# A nanobody against the strand surface of a BrnT family toxin

The surface covered by this nanobody, on a bacterial BrnT family toxin, consisted largely of β-strands bearing hydrophobic side chains, with acidic residues and loops around them. Every structure and outcome described here was computed, and none was measured in a laboratory.

Target sequence: MPLTFEWDANKARTNLAKHGIGFEEASTVFGDNLSLTILDPLHSEMEDRFVTIGTSHRGKLLVVVHTERGENMRIISARPARRREQKSYEEKTSEIQ

Starting nanobody: EVQLVESGGGLVQPGGSLRLSCAASGFNSRRYRMSWVRQAPGKGLEWIGEIVGARLTKYNPSLKSLVTISRDNSKNTLYLQMNSLRAEDTATYYCTALTLATFGGRGGMQYWGQGTTVTVSS

In silico complex, binder last:
Amino acid sequence: MPLTFEWDANKARTNLAKHGIGFEEASTVFGDNLSLTILDPLHSEMEDRFVTIGTSHRGKLLVVVHTERGENMRIISARPARRREQKSYEEKTSEIQ
Amino acid sequence: EVQLVESGGGLVQPGGSLRLSCAASGFNSRRYRMSWVRQAPGKGLEWIGEIVGARLTKYNPSLKSLVTISRDNSKNTLYLQMNSLRAEDTATYYCTALTLATFGGRGGMQYWGQGTTVTVSS
């Protein structure tokens, strides 16, 4: 079944202004078969948050914070990966391949 | 106390289907990478696939068309649906839980169930 996404429109707008990443592009990270997902270490006890690092349809390596909302995946924030995160992604995906 | 208990194994004919269950207790399985792994007699471990959260599934490409992983978070239970079973699918099937620690993939605790045996034979 394909994933369905949701987000707060105001958060999407501020995220684009701050990080240059739209949430539509961020959602395409979940089509990366080599993406990696961890539990957000700064998660709230009210809800589990996850962090996924993966390549968008535009070829950018992104870090996407998301949670589950009913049947939807809720995108909370997205940004370009930092150097350390990129190295971790490259190391892990090299081990898989 | 963390426990993973597999069930649903047994004897099934070639071409048949089977659903395995993994009941988790002592932890919230939504916070873990939950996986299925099998070991055929005399063979090494073969990763079947994993699920993170309710919907983020990934599969061994050689098994992708034959298996489906799902979960019922209200019951803290993981499922493996297997279809079109063949004799080579005879194995002990384990569920595992790995903490979602870092992108590097190291340093997390991994838990294993006792396994449930599936025999595909006429």
């Amino acid at each position: 079944m394909p994933l369905t996404f949701e987000w707060d429109a105001n958060k999407a707008r501020t995220n684009l202004a701050k990080h240059g990443i739209g949430f539509e592009e961020a959602s395409t990270v979940f089509g990366d078969n080599l993406s990696l997902t961890i539990l957000d270490p700064l998660h709230s006890e009210m809800e589990d948050r996850f962090v996924t690092i993966g390549t968008s349809h535009r070829g950018k390596l992104l870090v996407v914070v998301h949670t589950e909302r009913g049947e939807n995946m809720r995108i909370i924030s997205a940004r370009p990966a930092r150097r350390r995160e990129q190295k971790s992604y490259e190391e892990k995906t090299s081990e898989i391949q | 106390e963390v426990q993973l208990v597999e069930s649903g194994g047994g004897l099934v004919q070639p071409g048949g289907s089977l659903r395995l269950s993994c009941a988790a207790s002592g932890f919230n399985s939504r916070r873990y990478r939950m996986s299925w792994v099998r070991q055929a007699p005399g063979k090494g471990l073969e990763w079947i696939g994993e699920i993170v959260g309710a919907r983020l599934t990934k599969y061994n490409p050689s098994l992708k068309s034959l298996v489906t992983i799902s979960r019922d978070n209200s019951k803290n239970t993981l499922y493996l649906q297997m279809n079109s079973l063949r004799a080579e699918d005879t194995a002990t099937y384990y569920c595992t839980a790995l903490t979602l620690a870092t992108f590097g993939g190291r340093g997390g605790m991994q838990y294993w169930g006792q396994g449930t045996t599936v025999t595909v034979s006429s």

Residues are numbered sequentially along each chain, without an antibody numbering scheme, and all substitutions were in the binder. Its three binding loops shared the site. CDR1 reached target D48, E68 and L39, CDR2 lay against target F30, T37, F50 and M73, and CDR3 covered target I38, L39 and V51. Each variant was made from the current lead, initially the starting nanobody, and compared with it.

## CDR1 and the target strands

The first variant combined R30T, R31S, A101L and T102S. Binder R30 had formed a salt bridge with target E68, while R31 paired with target D48 and rested on L39. Binder A101 and T102 had only grazed target I38. This form was predicted to grip the target less tightly and was set aside. Both salt bridges disappeared, S31 scarcely reached target L39, and the CDR3 substitutions added nothing. The shorter CDR1 side chains probably lacked reach, although no substitution was tested alone.

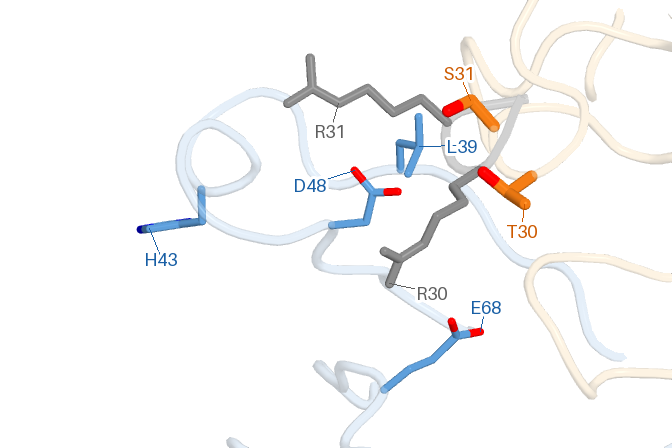
R31S and R30T near target L39, D48 and E68, with old side chains in gray, new ones in orange and target residues in blue. Dashes in these pictures mark polar contacts in a single prediction; the text counts only contacts that most of the models share.

Next came R33Y, R55Y, L56I and F103S. Binder R33 had hydrogen-bonded to the backbone of target T37, and R55 had met target L3 and E71. Binder L56 had covered target F30 and M73, and F103 target I38 and V51. Relative to the current lead, these substitutions greatly weakened the predicted association and were dropped. No reliable binding arrangement emerged, so the loss could not be traced to particular contacts.

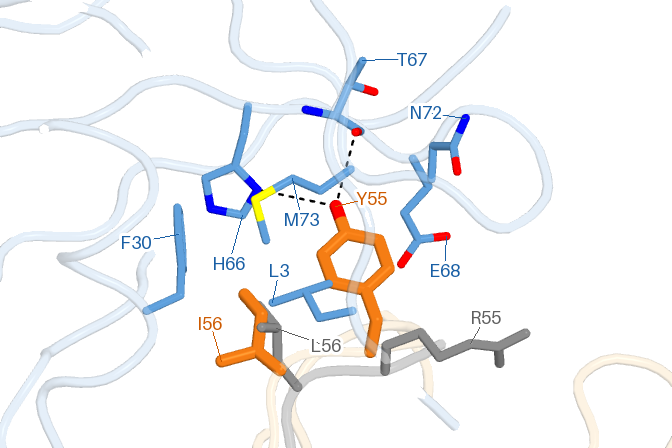
R55Y and L56I with target L3, F30, E68 and M73.

F103W alone enlarged the aromatic ring that lay on target I38 and V51. The variant was predicted to associate about as readily as the current lead, which was retained. The tryptophan touched target L36, I38 and I53, apparently exchanging one set of hydrophobic contacts for a comparable one.

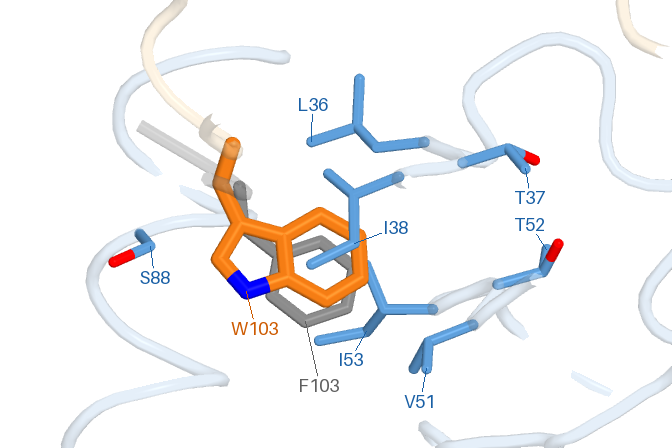
F103W among target L36, I38, V51 and I53.

F103W was then combined with R33A and T102S, also replacing the arginine bonded to the target T37 backbone and the threonine that brushed target I38. The modelled grip was looser, and the variant was discarded. W103 spread over target I38, V51, T52, I53, V63 and E85, but binder A33 made no lasting contact and K58 lost its bond to the target S35 backbone. Since F103W alone had been neutral, the cost probably came from its companions or from the combination.

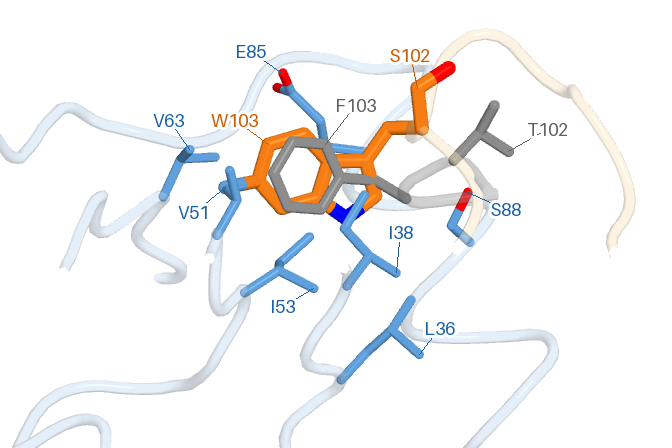
F103W and T102S near target I38, V51, I53 and E85, with the old binder laid onto the new pose.

## CDR2 and its neighbours

R31Q, R33H and K58N removed three positive charges. Binder R31 had paired with target D48, while R33 and K58 had bonded to the target backbone at T37 and S35, respectively. The substitutions sharply weakened the computed association and were not kept. The binder could not be placed with confidence. Losing positive charge beside an acidic site was one possible explanation.

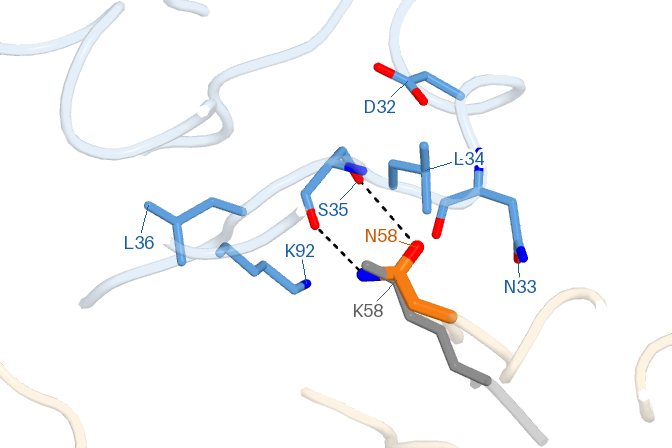
K58N beside target D32, N33, L34 and S35.

V52L, A54R and R55K all fell in CDR2. V52 had rested on target T37 and F50, the A54 backbone had bonded to target E68, and R55 had contacted target L3 and E71. This variant was predicted to associate less readily, leaving the lead unchanged. K55 preserved the salt bridge and R54 gained a bond to the target G70 backbone. However, binder L52 and L100 both lost target F50, F103 lost target V51, and R30 lost target E68. Disturbed packing may have outweighed the new polar contact.

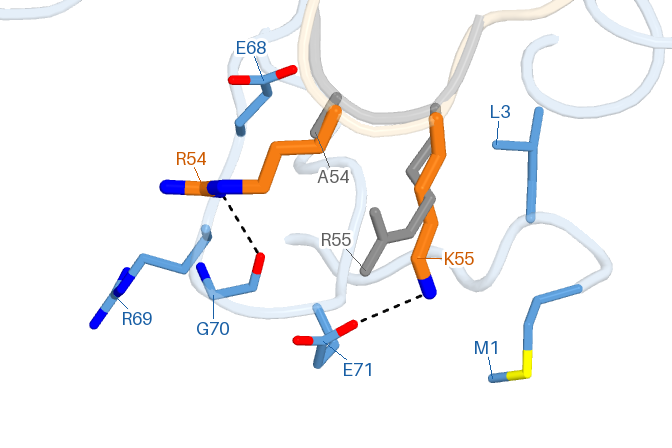
R55K and A54R near target L3, E68, G70 and E71.

## CDR3 and CDR2 across the strands

G105S replaced a CDR3 glycine that only skimmed target K92. The G105S form was predicted to grip about as tightly and was not adopted. The serine found no consistent partner, and a new contact between binder K58 and target N33 brought no evident benefit.

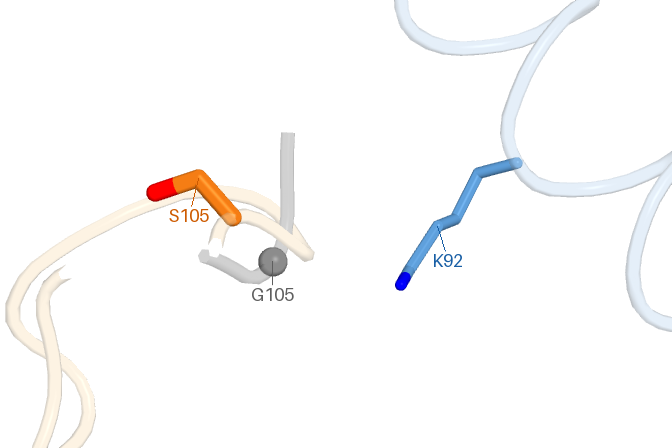
G105S beside target K92.

The next variant carried A54T, F103W, G105S and G107L. A54 had held target E68 through its backbone alone, F103 had covered target I38 and V51, and the glycines had made little or no contact. Together these substitutions strengthened the predicted association, and the variant became the current lead. T54 kept the backbone bond while adding a hydrogen bond and packing against target E68, which no longer paired with binder R30. W103 covered target L36, T37, I38, V51 and I53, and its backbone bonded to target K92. Threonine's hydroxyl suits a carboxylate, and the broad indole suits exposed strands, but neither could take sole credit. F103W and G105S had each been neutral alone.

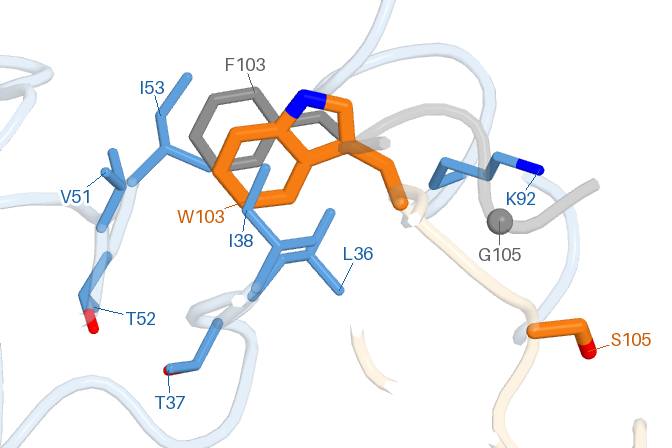
F103W and G105S with target L36, I38, I53 and K92.

T54K, R55G and W103F followed. T54 had bonded to target E68, R55 had lain against target L3 and E71 and bonded to the latter's backbone, and W103 had spanned the strands. The variant was predicted to associate far less readily and was rejected. K54 lacked threonine's extra hydrogen bond, G55 gave up target E71, and F103 lost target T37 and K92. Removing the side chain at 55 plausibly contributed, though its share was not isolated.

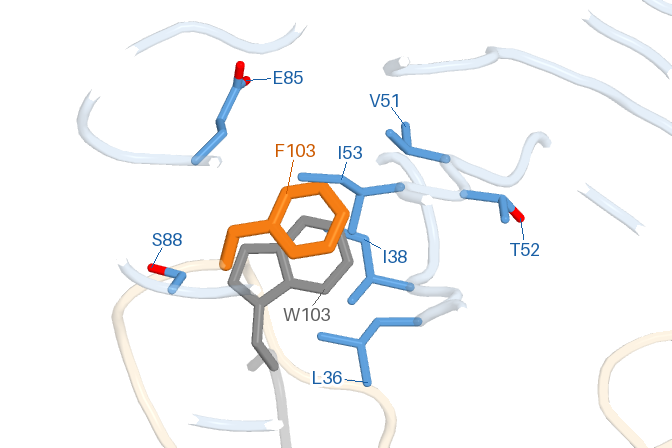
W103F near target L36, I38, V51 and I53, with the old binder superimposed on the new pose.

L56D changed only the leucine lying against target F30 and M73. The L56D form had a much looser predicted grip, so leucine stayed. Aspartate hardly reached those residues, and binder K58 lost its bond to the target S35 backbone. The likely reason was that a short, charged side chain neither covers a nonpolar patch nor readily sheds its water there.

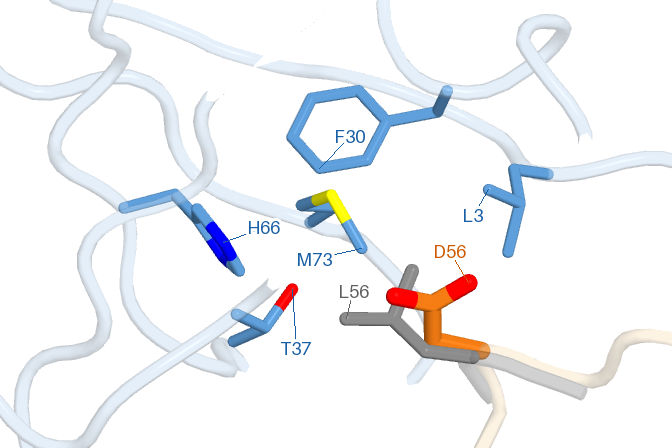
L56D facing target F30, T37, H66 and M73.

## The rim of the site

G104R put a long, charged side chain at a CDR3 position with no regular target contact. It left the predicted association essentially unaltered and was not carried forward. The arginine also found no partner, suggesting that this position had room to spare.

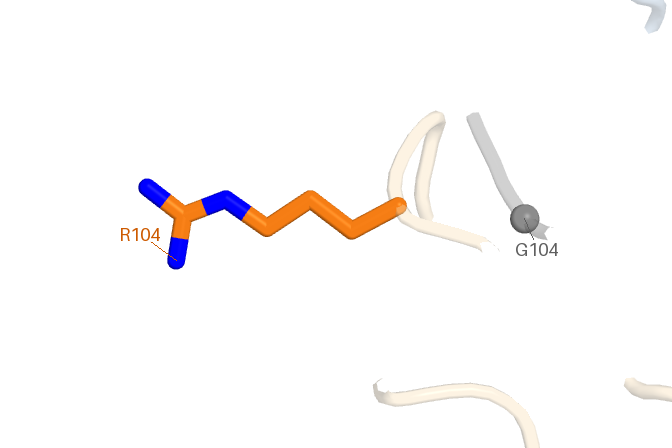
G104R, with the old binder laid onto the new pose and no target residue near enough to draw.

G108D replaced another glycine that had no stable contact. This variant was predicted to associate more readily and became the current lead. The aspartate sat near target E95, a pairing of like charges that did not explain the gain. Elsewhere, binder S105 now touched target K92 and E95 and hydrogen-bonded to the latter, while R33 lost its bond to target T37 and R55 left target L3. Replacing a flexible glycine may have favored a useful CDR3 conformation.

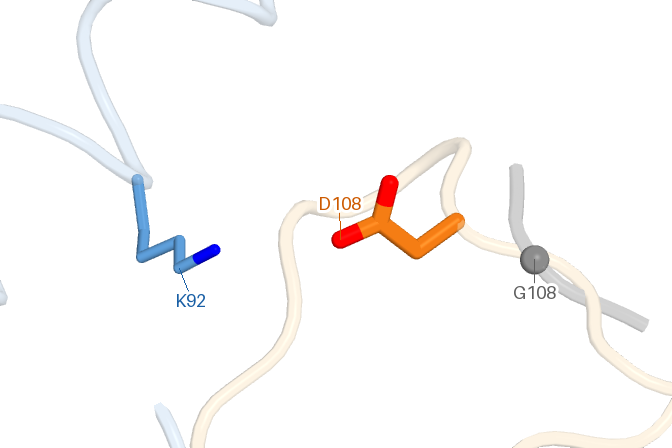
G108D with target K92.

T54L exchanged the threonine bonded to target E68 for a nonpolar residue. The T54L form was expected to grip about as tightly, and threonine was retained. Leucine lost the side-chain hydrogen bond but preserved the backbone bond and packing, which suggested that the hydroxyl was dispensable.

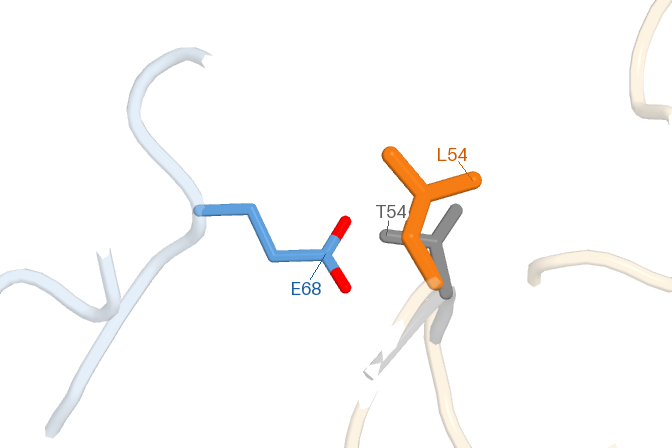
T54L beside target E68.

## Contacts along the binding loops

G53Y, R106W and D108W introduced three aromatic rings. G53 had lightly touched target F50 and E68, R106 had bonded to the target N33 backbone and leaned on I96, and D108 had sat near target E95. Relative to the current lead, the predicted association weakened greatly, and the variant was dropped. No dependable pose was obtained. Crowding at 53 or a reshaped CDR3 was conceivable, but there were no contacts to decide between them.

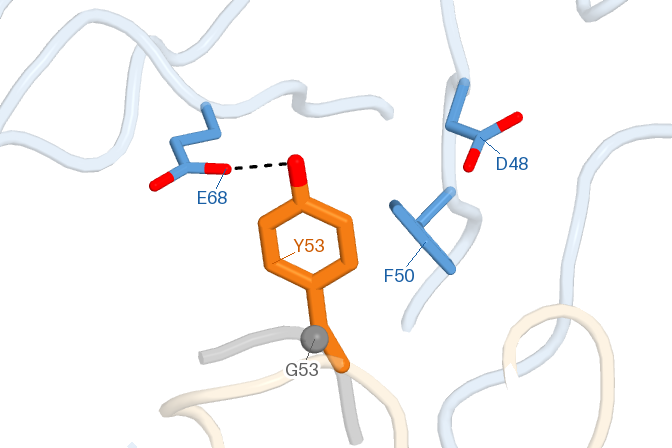
G53Y near target D48, F50 and E68.

Another variant combined R55H, L56V, W103I and R106Y. The old residues had touched, in order, target E71, target F30 and M73, the target strands around I38, and target N33 and I96. It was predicted to associate far less readily and was not kept. H55 found several partners, but V56 fell short of the hydrophobic patch, I103 lost target T37, V51 and I53, and Y106 had no persistent contact. Thinner packing in both loops probably contributed.

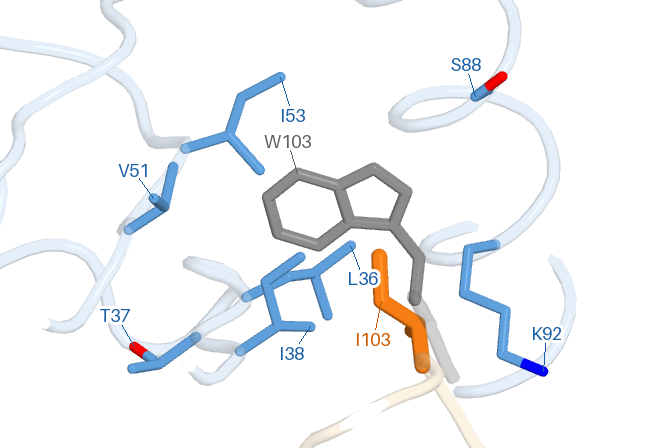
W103I among target L36, I38, V51, I53 and K92.

R31Y, T99P and G104R were made together. R31 had rested on target L39 and paired with D48, T99 had made no lasting contact, and G104 now grazed target L36 and K92. This form was predicted to grip more tightly and became the current lead. Y31 lay against target L39 and D48 and hydrogen-bonded to the aspartate, so its ring and hydroxyl seemed suited to this mixed surface. Binder W103 gained target E85 while losing V51, and D108 was no longer close to target E95. P99 made no steady contact but may have stiffened CDR3, and R104 remained marginal. The individual contributions were unresolved.

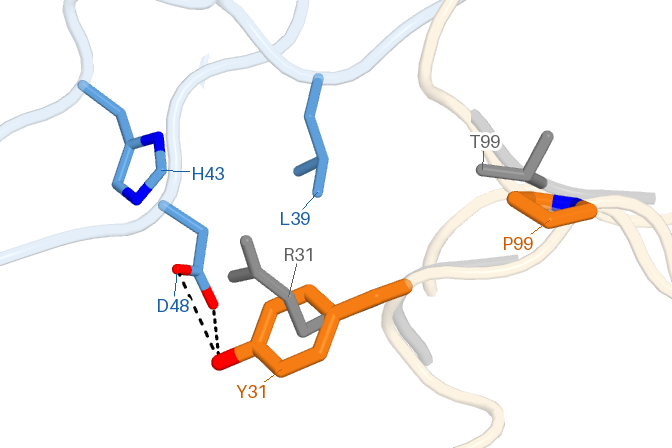
R31Y and T99P with target L39, H43 and D48.

## The whole interface

The best design carried R31Y, A54T, T99P, F103W, G104R, G105S, G107L and G108D. Its interface was modelled with confidence, and its predicted association was far stronger than that of the starting nanobody.

Final sequence: EVQLVESGGGLVQPGGSLRLSCAASGFNSRYYRMSWVRQAPGKGLEWIGEIVGTRLTKYNPSLKSLVTISRDNSKNTLYLQMNSLRAEDTATYYCTALPLATWRSRLDMQYWGQGTTVTVSS

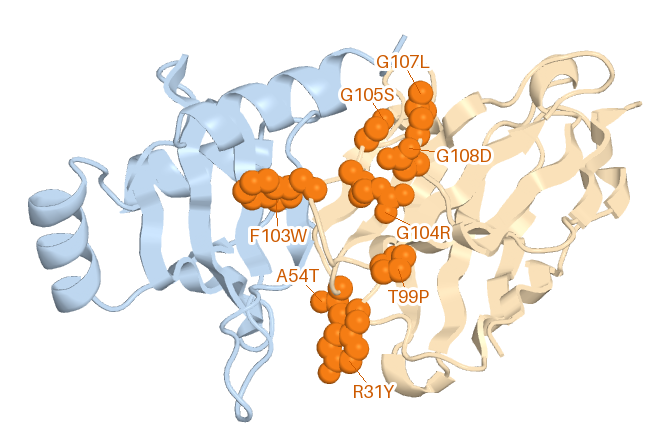
The final complex, with the target in pale blue, the binder in pale orange and side chains that differ from the start as orange spheres.

The predictions favored hydrophobic coverage of the target strands. The clearest case was binder L56 on target F30 and M73. Alongside it were V52 on target T37 and F50, and a large aromatic residue at 103 over target I38 and I53. Binder L100, never substituted, covered target I38, L39 and F50 and bonded backbone to backbone with L39.

Around this core, the predictions favored side chains that combined packing with polar contacts: tyrosine at 31 for target L39 and D48, K58 for target N33 and S35, and R106 for target N33 and I96. Position 54 accepted threonine or leucine against target E68, and aspartate was preferred to glycine at 108, probably for indirect reasons.

The changes to avoid, on these predictions, were a negative charge at 56 and, less certainly because they came in combinations, small residues at 103 and added aromatic bulk at 53, 106 and 108. Every variant that replaced binder R33 or R55 also fared worse, so keeping both arginines was the safer choice, even though their contacts shifted or vanished as the design improved.